User: Here is the target, a ribonucleoside-diphosphate reductase sequence from Enterovirga sp. DB1703: MTRSRLPQRRICERFDMTRGNIGYAVTVGFDGSSPREIFVSTHRNTGEMTALARDAAILASLALQYGCPLHVMQAALTRESDGTAAGLAGAVIDQIIERGIAA

And here is the starting nanobody: QVQLQESGGGLVQPGGSLRLSCSASGSSIKDMSLGWYRQALGKQRELVANIWPGGGTRYIDSVKGRFTISRDNAKNMVYLQMNSLKPEDTAVYFCNAIRVSEDGSYPPEDYWGQGTQVTVSS

Predicted complex (target, then binder):
């Protein structure tokens, strides 16, 4: 399986979200209509939480680049019993999909 | 292998209701995440609703309060009840089913139906 890398110039979509009183800026990078990368940054440096958010975004980006669709990632990630995402990665992916940015 | 077949689409006036059904065959859906997606002419496919094995649901904002996703594991069926339909709901509706290995012993399975047309017009 071959990694699909982004071109030098690309289209991005951006939004802000809040989780646990922490603000995050989410950027989705595209190759044509296909999402290929996700960046997550926080407005405040919280050390371990910043690293966890960054690692989640890096792994999601690698998964996209190796061909894992967003909706499969959404299904695989941890859920609370009411269907709410249990972690940041799932919450970010929920927002990307529910905002209609990608599916 | 799971095969999905949607039914229940059609032409309806604004304000009307439809109930979409998705029949699964090949294996049980009880451990699968299920969803309805739609694709309007000239647009990308978009999520409408999800339902997880534990019964939790999520909806996009434009359908909250109007649409209800449900599942019947015993009959291997998933449903979308669509009330208060608007012209903006006009699209082909697709059933989706995903199985994820609990222990990572096999790759995720991702299945799609062929779609059913819903048209909302006066």
């Amino acid at each position: 399986m071959t990694r699909s890398r982004l071109p030098q110039r690309r289209i991005c979509e951006r939004f802000d979200m809040t989780r646990g009183n922490i603000g995050y800026a989410v950027t989705v990078g595209f190759d044509g209509s296909s999402p290929r990368e996700i960046f997550v940054s926080t407005h405040r440096n919280t050390g371990e939480m910043t690293a966890l958010a960054r690692d989640a975004a890096i792994l999601a980006s690698l998964a996209l680049q190796y061909g894992c669709p967003l909706h499969v990632m959404q299904a695989a990630l941890t859920r609370e019993s009411d269907g709410t995402a249990a972690g940041l990665a799932g919450a970010v992916i929920d927002q990307i999909i529910e905002r209609g940015i990608a599916a | 292998q799971v095969q999905l077949q949607e039914s229940g689409g059609g032409l309806v006036q604004p304000g009307g209701s439809l109930r979409l059904s998705c029949s699964a065959s090949g294996s049980s859906i009880k451990d699968m995440s299920l969803g309805w997606y739609r694709q309007a002419l000239g647009k990308q496919r978009e999520l409408v609703a999800n339902i997880w094995p534990g019964g939790g649901t999520r909806y996009i904002d434009s359908v909250k309060g109007r649409f209800t996703i449900s599942r019947d594991n015993a009959k291997n069926m998933v449903y979308l009840q669509m009330n208060s339909l608007k012209p903006e709901d006009t699209a082909v509706y697709f059933c989706n089913a995903i199985r994820v290995s609990e222990d990572g012993s096999y790759p995720p399975e991702d299945y799609w139906g062929q779609g059913t047309q819903v048209t909302v017009s006066s």

Where do they meet?

Advisor: Numbering each chain sequentially, the binder's CDR3 lies against the target's helical His71, Val72, Ala75 and Ala76. CDR2 and nearby framework residues reach the target's Gln74, Arg79, Asp94, Ile97 and Glu98. All structures and binding effects here are computed, not measured.

User: The first round combines Asn50Leu, Gly56Tyr and Arg58His. Asn50 grazes target Gln74, Gly56 skims the Ser81–Gly83 loop, and Arg58 forms salt bridges with Asp94 and Glu98. Is binding better or worse?

Advisor: Far worse, by prediction, with no reliable placement on the target. Mostly neutral histidine would struggle to keep those salt bridges, but any of the changes could be responsible.

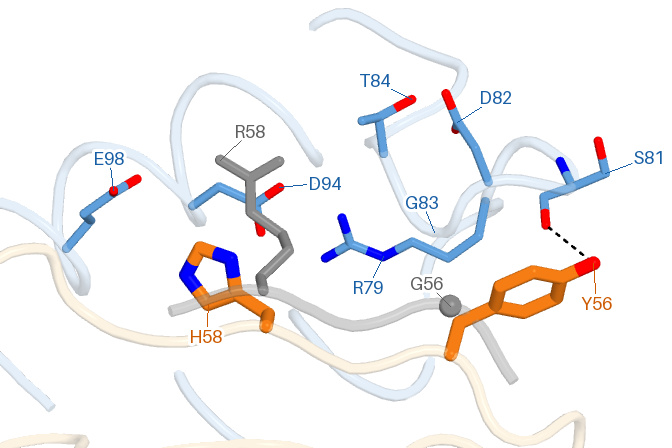
Arg58His and Gly56Tyr near target Ser81–Gly83, Asp94 and Glu98, with old side chains gray, new ones orange and target residues blue. Only one of the repeated predictions is pictured each time, with dashes for its possible hydrogen bonds; the text follows the consensus of the predictions, so the two can differ.

User: Asn96 lightly touches target His71. Is Asn96His expected to enhance or reduce affinity?

Advisor: It is expected to reduce it greatly. The binding mode becomes uncertain, and so slight an original contact leaves the cause unclear.

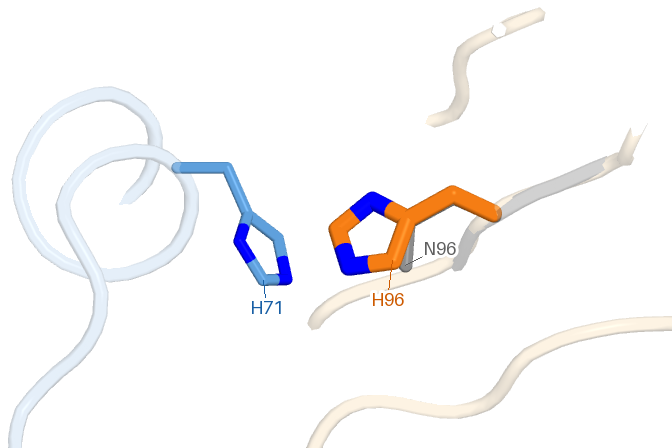
Asn96His, overlaid on the earlier pose, beside target His71.

User: Ile98 rests against target His71, Val72 and Ala75. Weaker or stronger with Ile98Phe?

Advisor: Much weaker, as modelled, with no dependable pose. The ring is probably too bulky to fit against this helix.

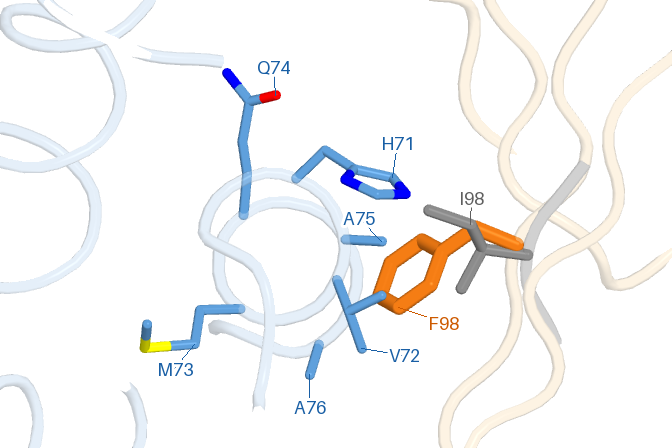
Ile98Phe, overlaid on the earlier pose, beside target His71–Ala76.

User: Trp52 lies against target Gln74 and Arg79. Does Trp52Lys bind better or worse?

Advisor: The prediction is far worse, without a settled arrangement. Lysine gives up a flat ring and brings positive charge toward Arg79, both plausible costs.

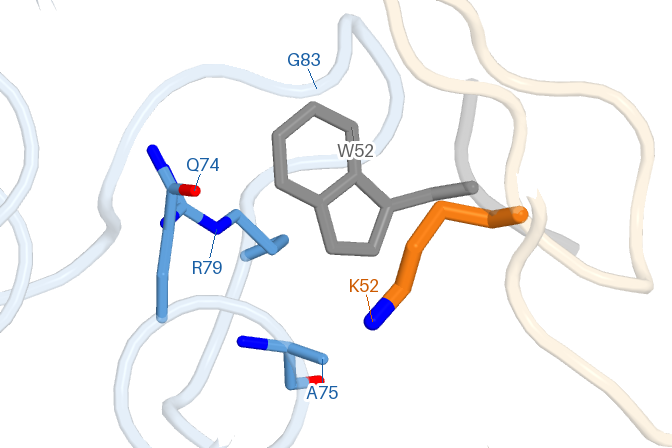
Trp52Lys near target Gln74 and Arg79.

User: Back to Ile98, against target His71, Val72 and Ala75. Would Ile98Leu raise or lower affinity?

Advisor: It is expected to lower it, and the docking is uncertain. Leucine matches isoleucine in size but branches farther from the backbone, so shape seems to matter.

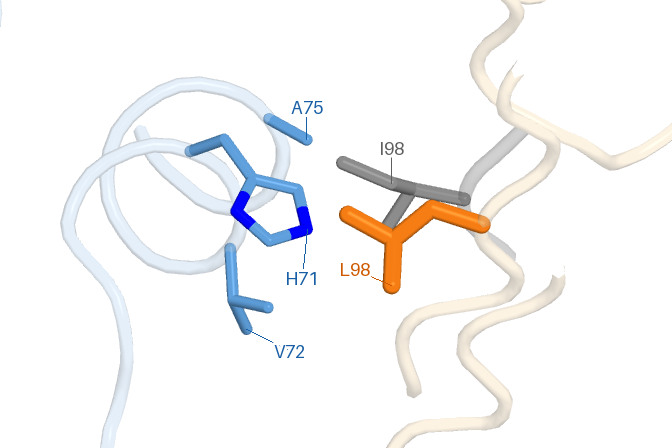
Ile98Leu beside target His71, Val72 and Ala75.

User: Next come Asn50Tyr, Gly56Leu and Asp110Asn. The first two sites brush target Gln74 and Ser81–Gly83, while Asp110 hydrogen-bonds to His71 and touches Val72. Weaker or stronger?

Advisor: Predicted to be much weaker, with no trustworthy pose. Added bulk in CDR2 or the lost charge beside His71 could each contribute.

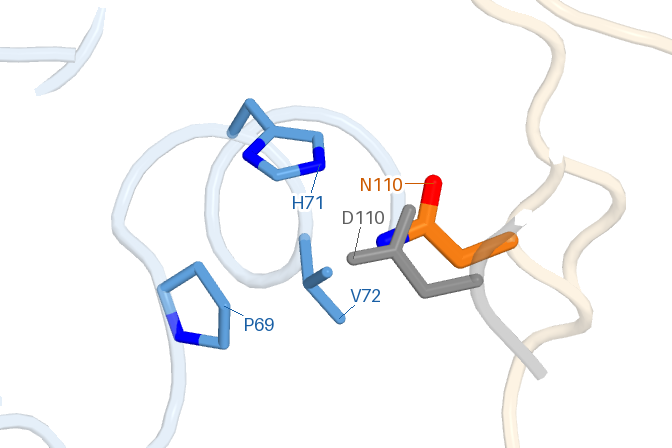
Asp110Asn near target Pro69, His71 and Val72.

User: Is Asn50Glu alone better or worse, given asparagine's slight contact with target Gln74?

Advisor: Worse, in the prediction, and no clear binding mode emerges. A longer, charged side chain may be hard to accommodate here.

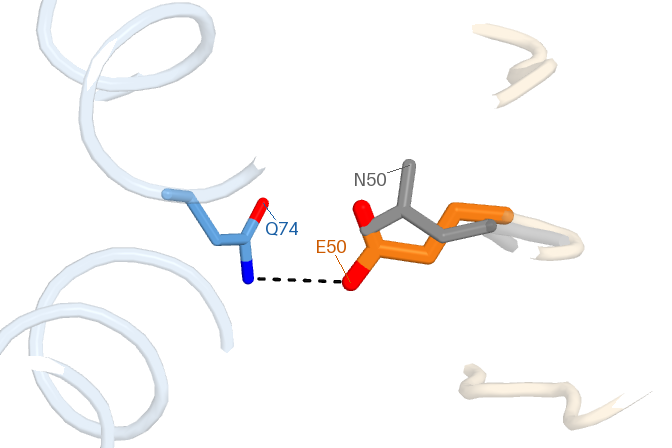
Asn50Glu beside target Gln74.

User: Now Ser33Thr, Trp52Phe and Pro108Trp. Ser33 grazes target Ala75, Trp52 meets Gln74 and Arg79, and Pro108 touches Val72. Enhancing or reducing?

Advisor: Expected to be enhancing, so this becomes the parent sequence. Thr33 settles against target Ala75, Phe52 meets Arg79 and Gly83, and Trp108 spreads over Cys68, Pro69 and Val72. Broader nonpolar contact likely helps, though this round cannot apportion credit.

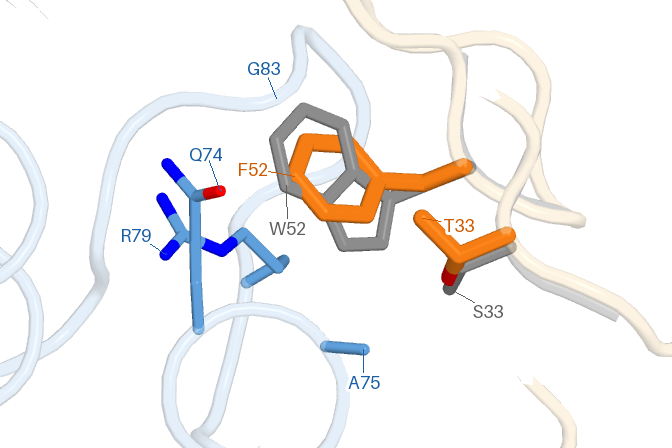
Trp52Phe and Ser33Thr near target Gln74, Ala75, Arg79 and Gly83.

User: Phe52 now leans on target Arg79 and Gly83. Weaker or stronger with Phe52Pro?

Advisor: Far weaker, as computed, and the binder's position is uncertain. Proline removes the aromatic face and may distort CDR2. Together with the lysine result, this suggests a ring suits Arg79's flat side chain.

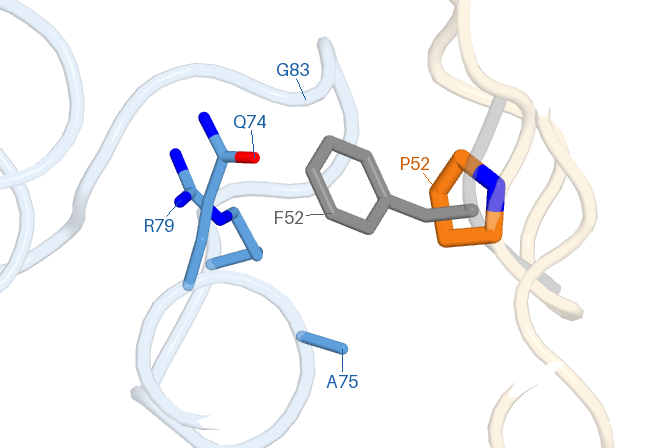
Phe52Pro near target Arg79 and Gly83.

User: Lys30, in CDR1, has no consistent target contact. Is Lys30Ser better or worse?

Advisor: Predicted to be better, and it joins the parent sequence. Serine makes no lasting contact either, so the contacts don't explain the gain.

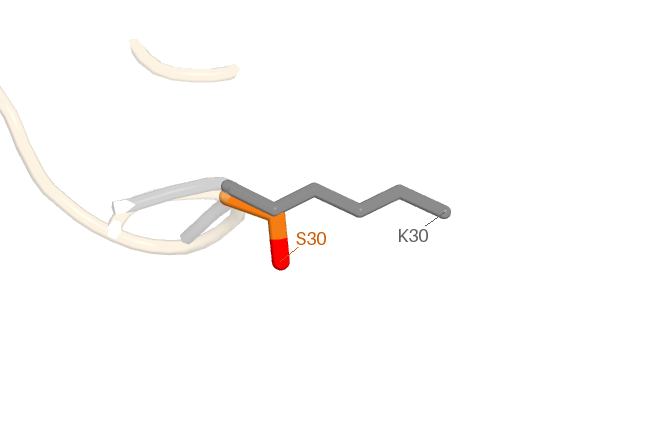
Lys30Ser, with no target residue close enough to draw.

User: Consider Thr57Asn, Arg58Lys and Tyr59Phe. Thr57 shares a backbone hydrogen bond with target Asp82. Arg58 pairs with Asp94 and Glu98 and touches Gly83, while Tyr59 grazes Glu98. Does affinity rise or fall?

Advisor: It is expected to fall sharply. Lys58 keeps the salt bridges and Phe59 still grazes Glu98, but Asn57 only brushes Asp82. Losing that backbone bond may matter, despite new contacts from binder Tyr37 to target His71 and binder Asn50 to target Gln74. No single change is isolated.

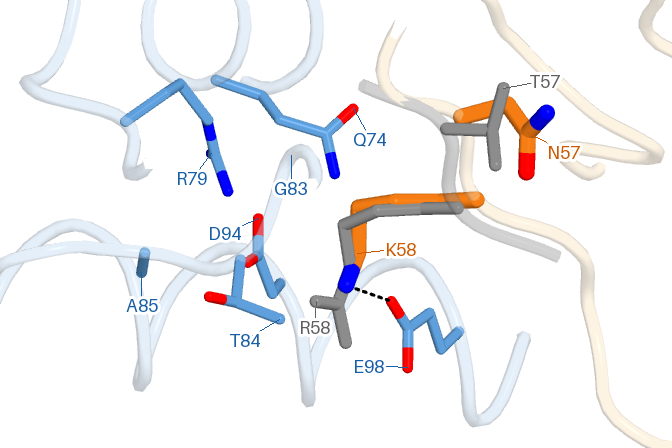
Arg58Lys and Thr57Asn near target Arg79, Gly83, Asp94 and Glu98.

User: Trp108 covers target Cys68, Pro69 and Val72. Weaker or stronger with the reversion Trp108Pro?

Advisor: Much weaker, by prediction. Proline reaches only Val72, and binder Thr57 loses its bond to target Asp82, although binder Tyr37 gains contact with His71. This isolates Trp108 as valuable, probably for its broad hydrophobic face.

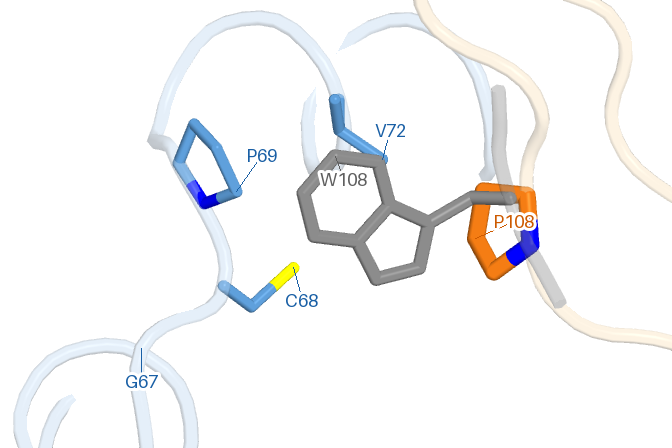
Trp108Pro beside target Gly67, Cys68, Pro69 and Val72.

User: Take Thr33Ile, Gly56Asn and Ile98Val together. Thr33 touches target Ala75, Gly56 skims Ser81–Gly83, and Ile98 meets His71, Val72 and Ala75. Better or worse?

Advisor: Far worse, as modelled, with no convincing pose. Gly56 has now been replaced in several unfavorable combinations, but never alone, so blame remains open.

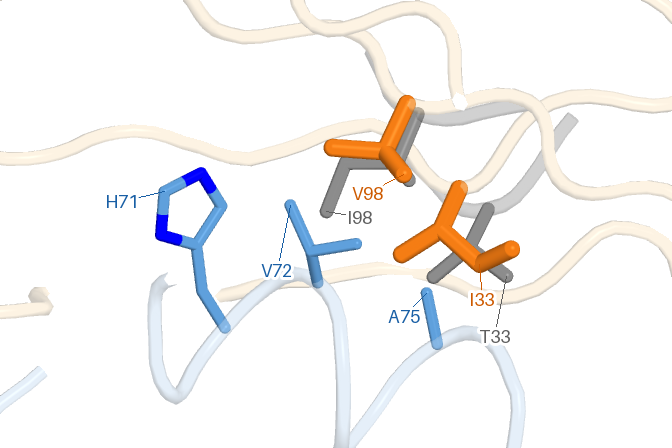
Ile98Val and Thr33Ile near target His71, Val72 and Ala75.

User: Asn50 still only brushes target Gln74. Is Asn50Gln enhancing or reducing?

Advisor: Expected to be strongly reducing. Gln50 hydrogen-bonds to Gln74, but binder Thr57 loses its backbone bond to target Asp82. As with glutamate, the extra length may be a problem, perhaps by displacing CDR2.

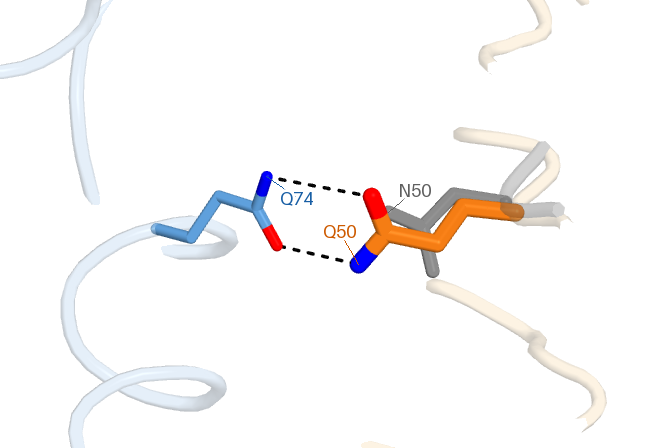
Asn50Gln beside target Gln74.

User: Asp110 hydrogen-bonds to target His71 and touches Val72. Weaker or stronger with Asp110Thr?

Advisor: Computed to be far weaker. Threonine merely grazes Val72, binder Trp112 leaves His71, and the Thr57 backbone bond disappears. Binder Tyr37, Gln44 and Asn50 gain contacts with target His71, Ser33 and Gln74, respectively. The binder seems to shift without aspartate anchoring it.

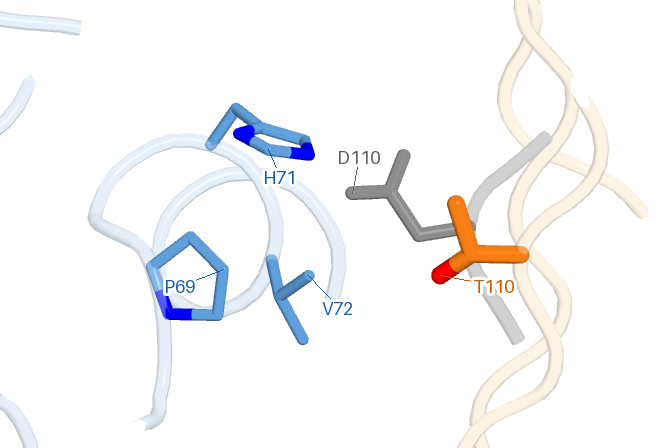
Asp110Thr near target Pro69, His71 and Val72.

User: Ile98 remains against target His71, Val72 and Ala75. Is Ile98Val alone better or worse?

Advisor: Better, by prediction, and it enters the parent sequence. Valine keeps Val72 and Ala75 but releases His71, while binder Phe52 gains target Gln74 and binder Val100 gains Ala75. A smaller side chain, still branched near the backbone, may let its neighbors sit closer. The earlier combined loss therefore points to Thr33Ile, Gly56Asn or an interaction among the changes.

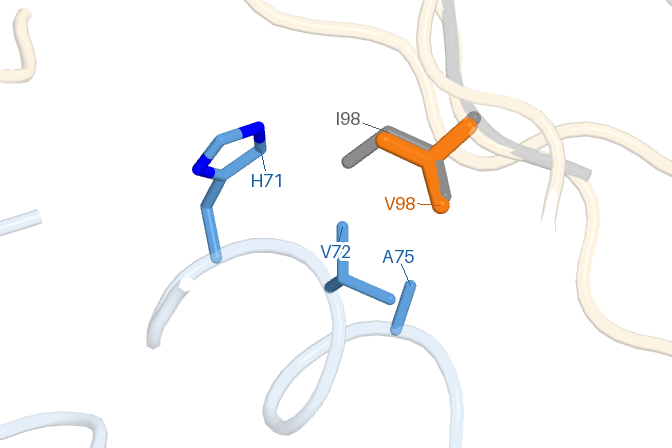
Ile98Val beside target His71, Val72 and Ala75.

User: What about Asn50Thr, Arg58Glu and Val100Trp? Asn50 grazes target Gln74, Arg58 pairs with Asp94 and Glu98, and Val100 touches Ala75 and Ala76. Higher or lower affinity?

Advisor: Much lower is the expectation, with the pose unresolved. Glu58 would face like charges and Trp100 may crowd the helix, though neither is tested alone.

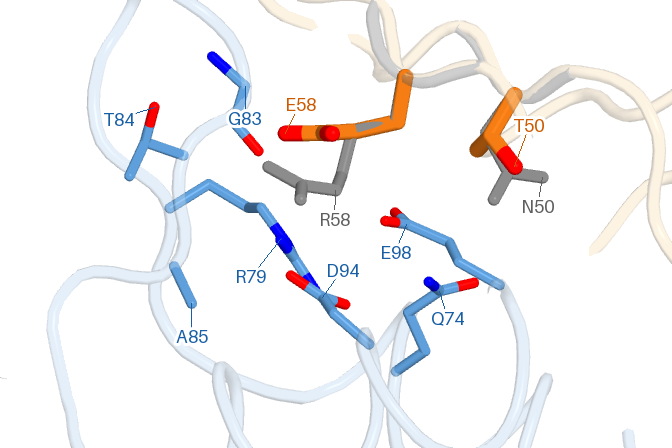
Arg58Glu and Asn50Thr, overlaid on the earlier pose, near target Gln74, Asp94 and Glu98.

User: Now Gly54Leu, Arg58Tyr and Asp110Leu. Gly54 brushes target Ser81, Arg58 bridges Asp94 and Glu98, and Asp110 bonds to His71. Weaker or stronger?

Advisor: Far weaker in the prediction, with no reliable placement. Removing both charged anchors is a likely cause, though Leu54 could contribute.

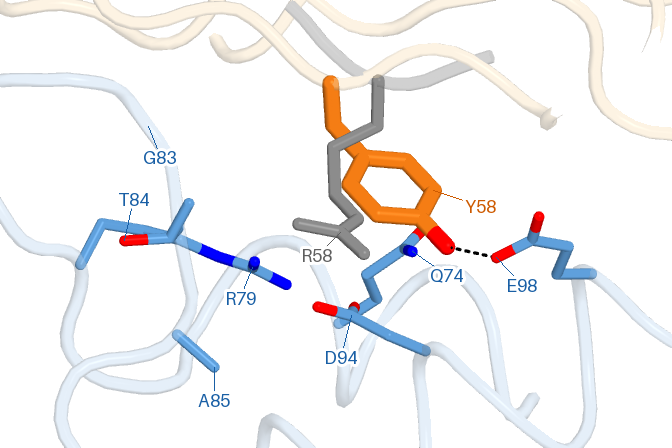
Arg58Tyr near target Arg79, Asp94 and Glu98.

User: Which design comes out best overall?

Advisor: The one carrying Lys30Ser, Ser33Thr, Trp52Phe, Ile98Val and Pro108Trp. It is predicted to bind far better than the starting nanobody, with a confidently modelled interface.

Its sequence is: QVQLQESGGGLVQPGGSLRLSCSASGSSISDMTLGWYRQALGKQRELVANIFPGGGTRYIDSVKGRFTISRDNAKNMVYLQMNSLKPEDTAVYFCNAVRVSEDGSYPWEDYWGQGTQVTVSS

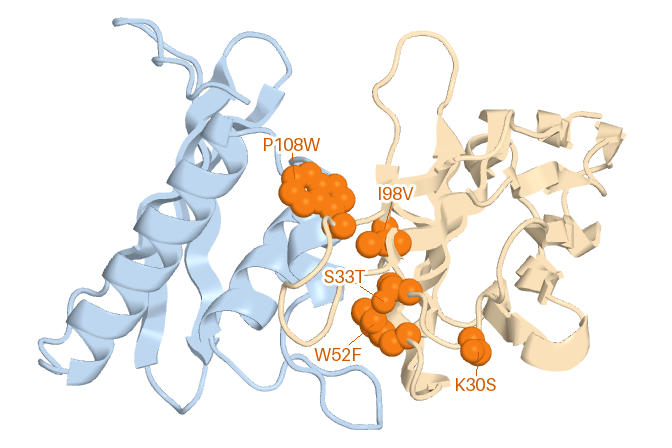
The final complex, with the target pale blue, the binder pale orange and changed side chains as orange spheres.

User: So what does this target want from a binder?

Advisor: The predictions favor a close nonpolar fit flanked by polar anchors. Binder Val98, Val100 and Thr33 present compact side chains to the target's Val72–Ala76 stretch. Trp108 covers target Gly67–Pro69 and Val72, and aromatic Phe52 lies against Gln74, Arg79 and Gly83.

Binder Asp110 hydrogen-bonds to target His71, with Trp112 alongside. Arg58 pairs with target Asp94 and Glu98, although its importance is inferred only from combined changes. Framework Leu47 and Ile60 add contact with target Ile97 and Glu98. Serine is favored over lysine at binder position 30, for unclear reasons.

The predictions argue against leucine or phenylalanine at binder position 98, longer side chains at 50, histidine at 96, and losing the ring at 52 or 108 or the aspartate at 110. They also suggest caution with changes that break the backbone bond between binder Thr57 and target Asp82, even when new contacts appear elsewhere.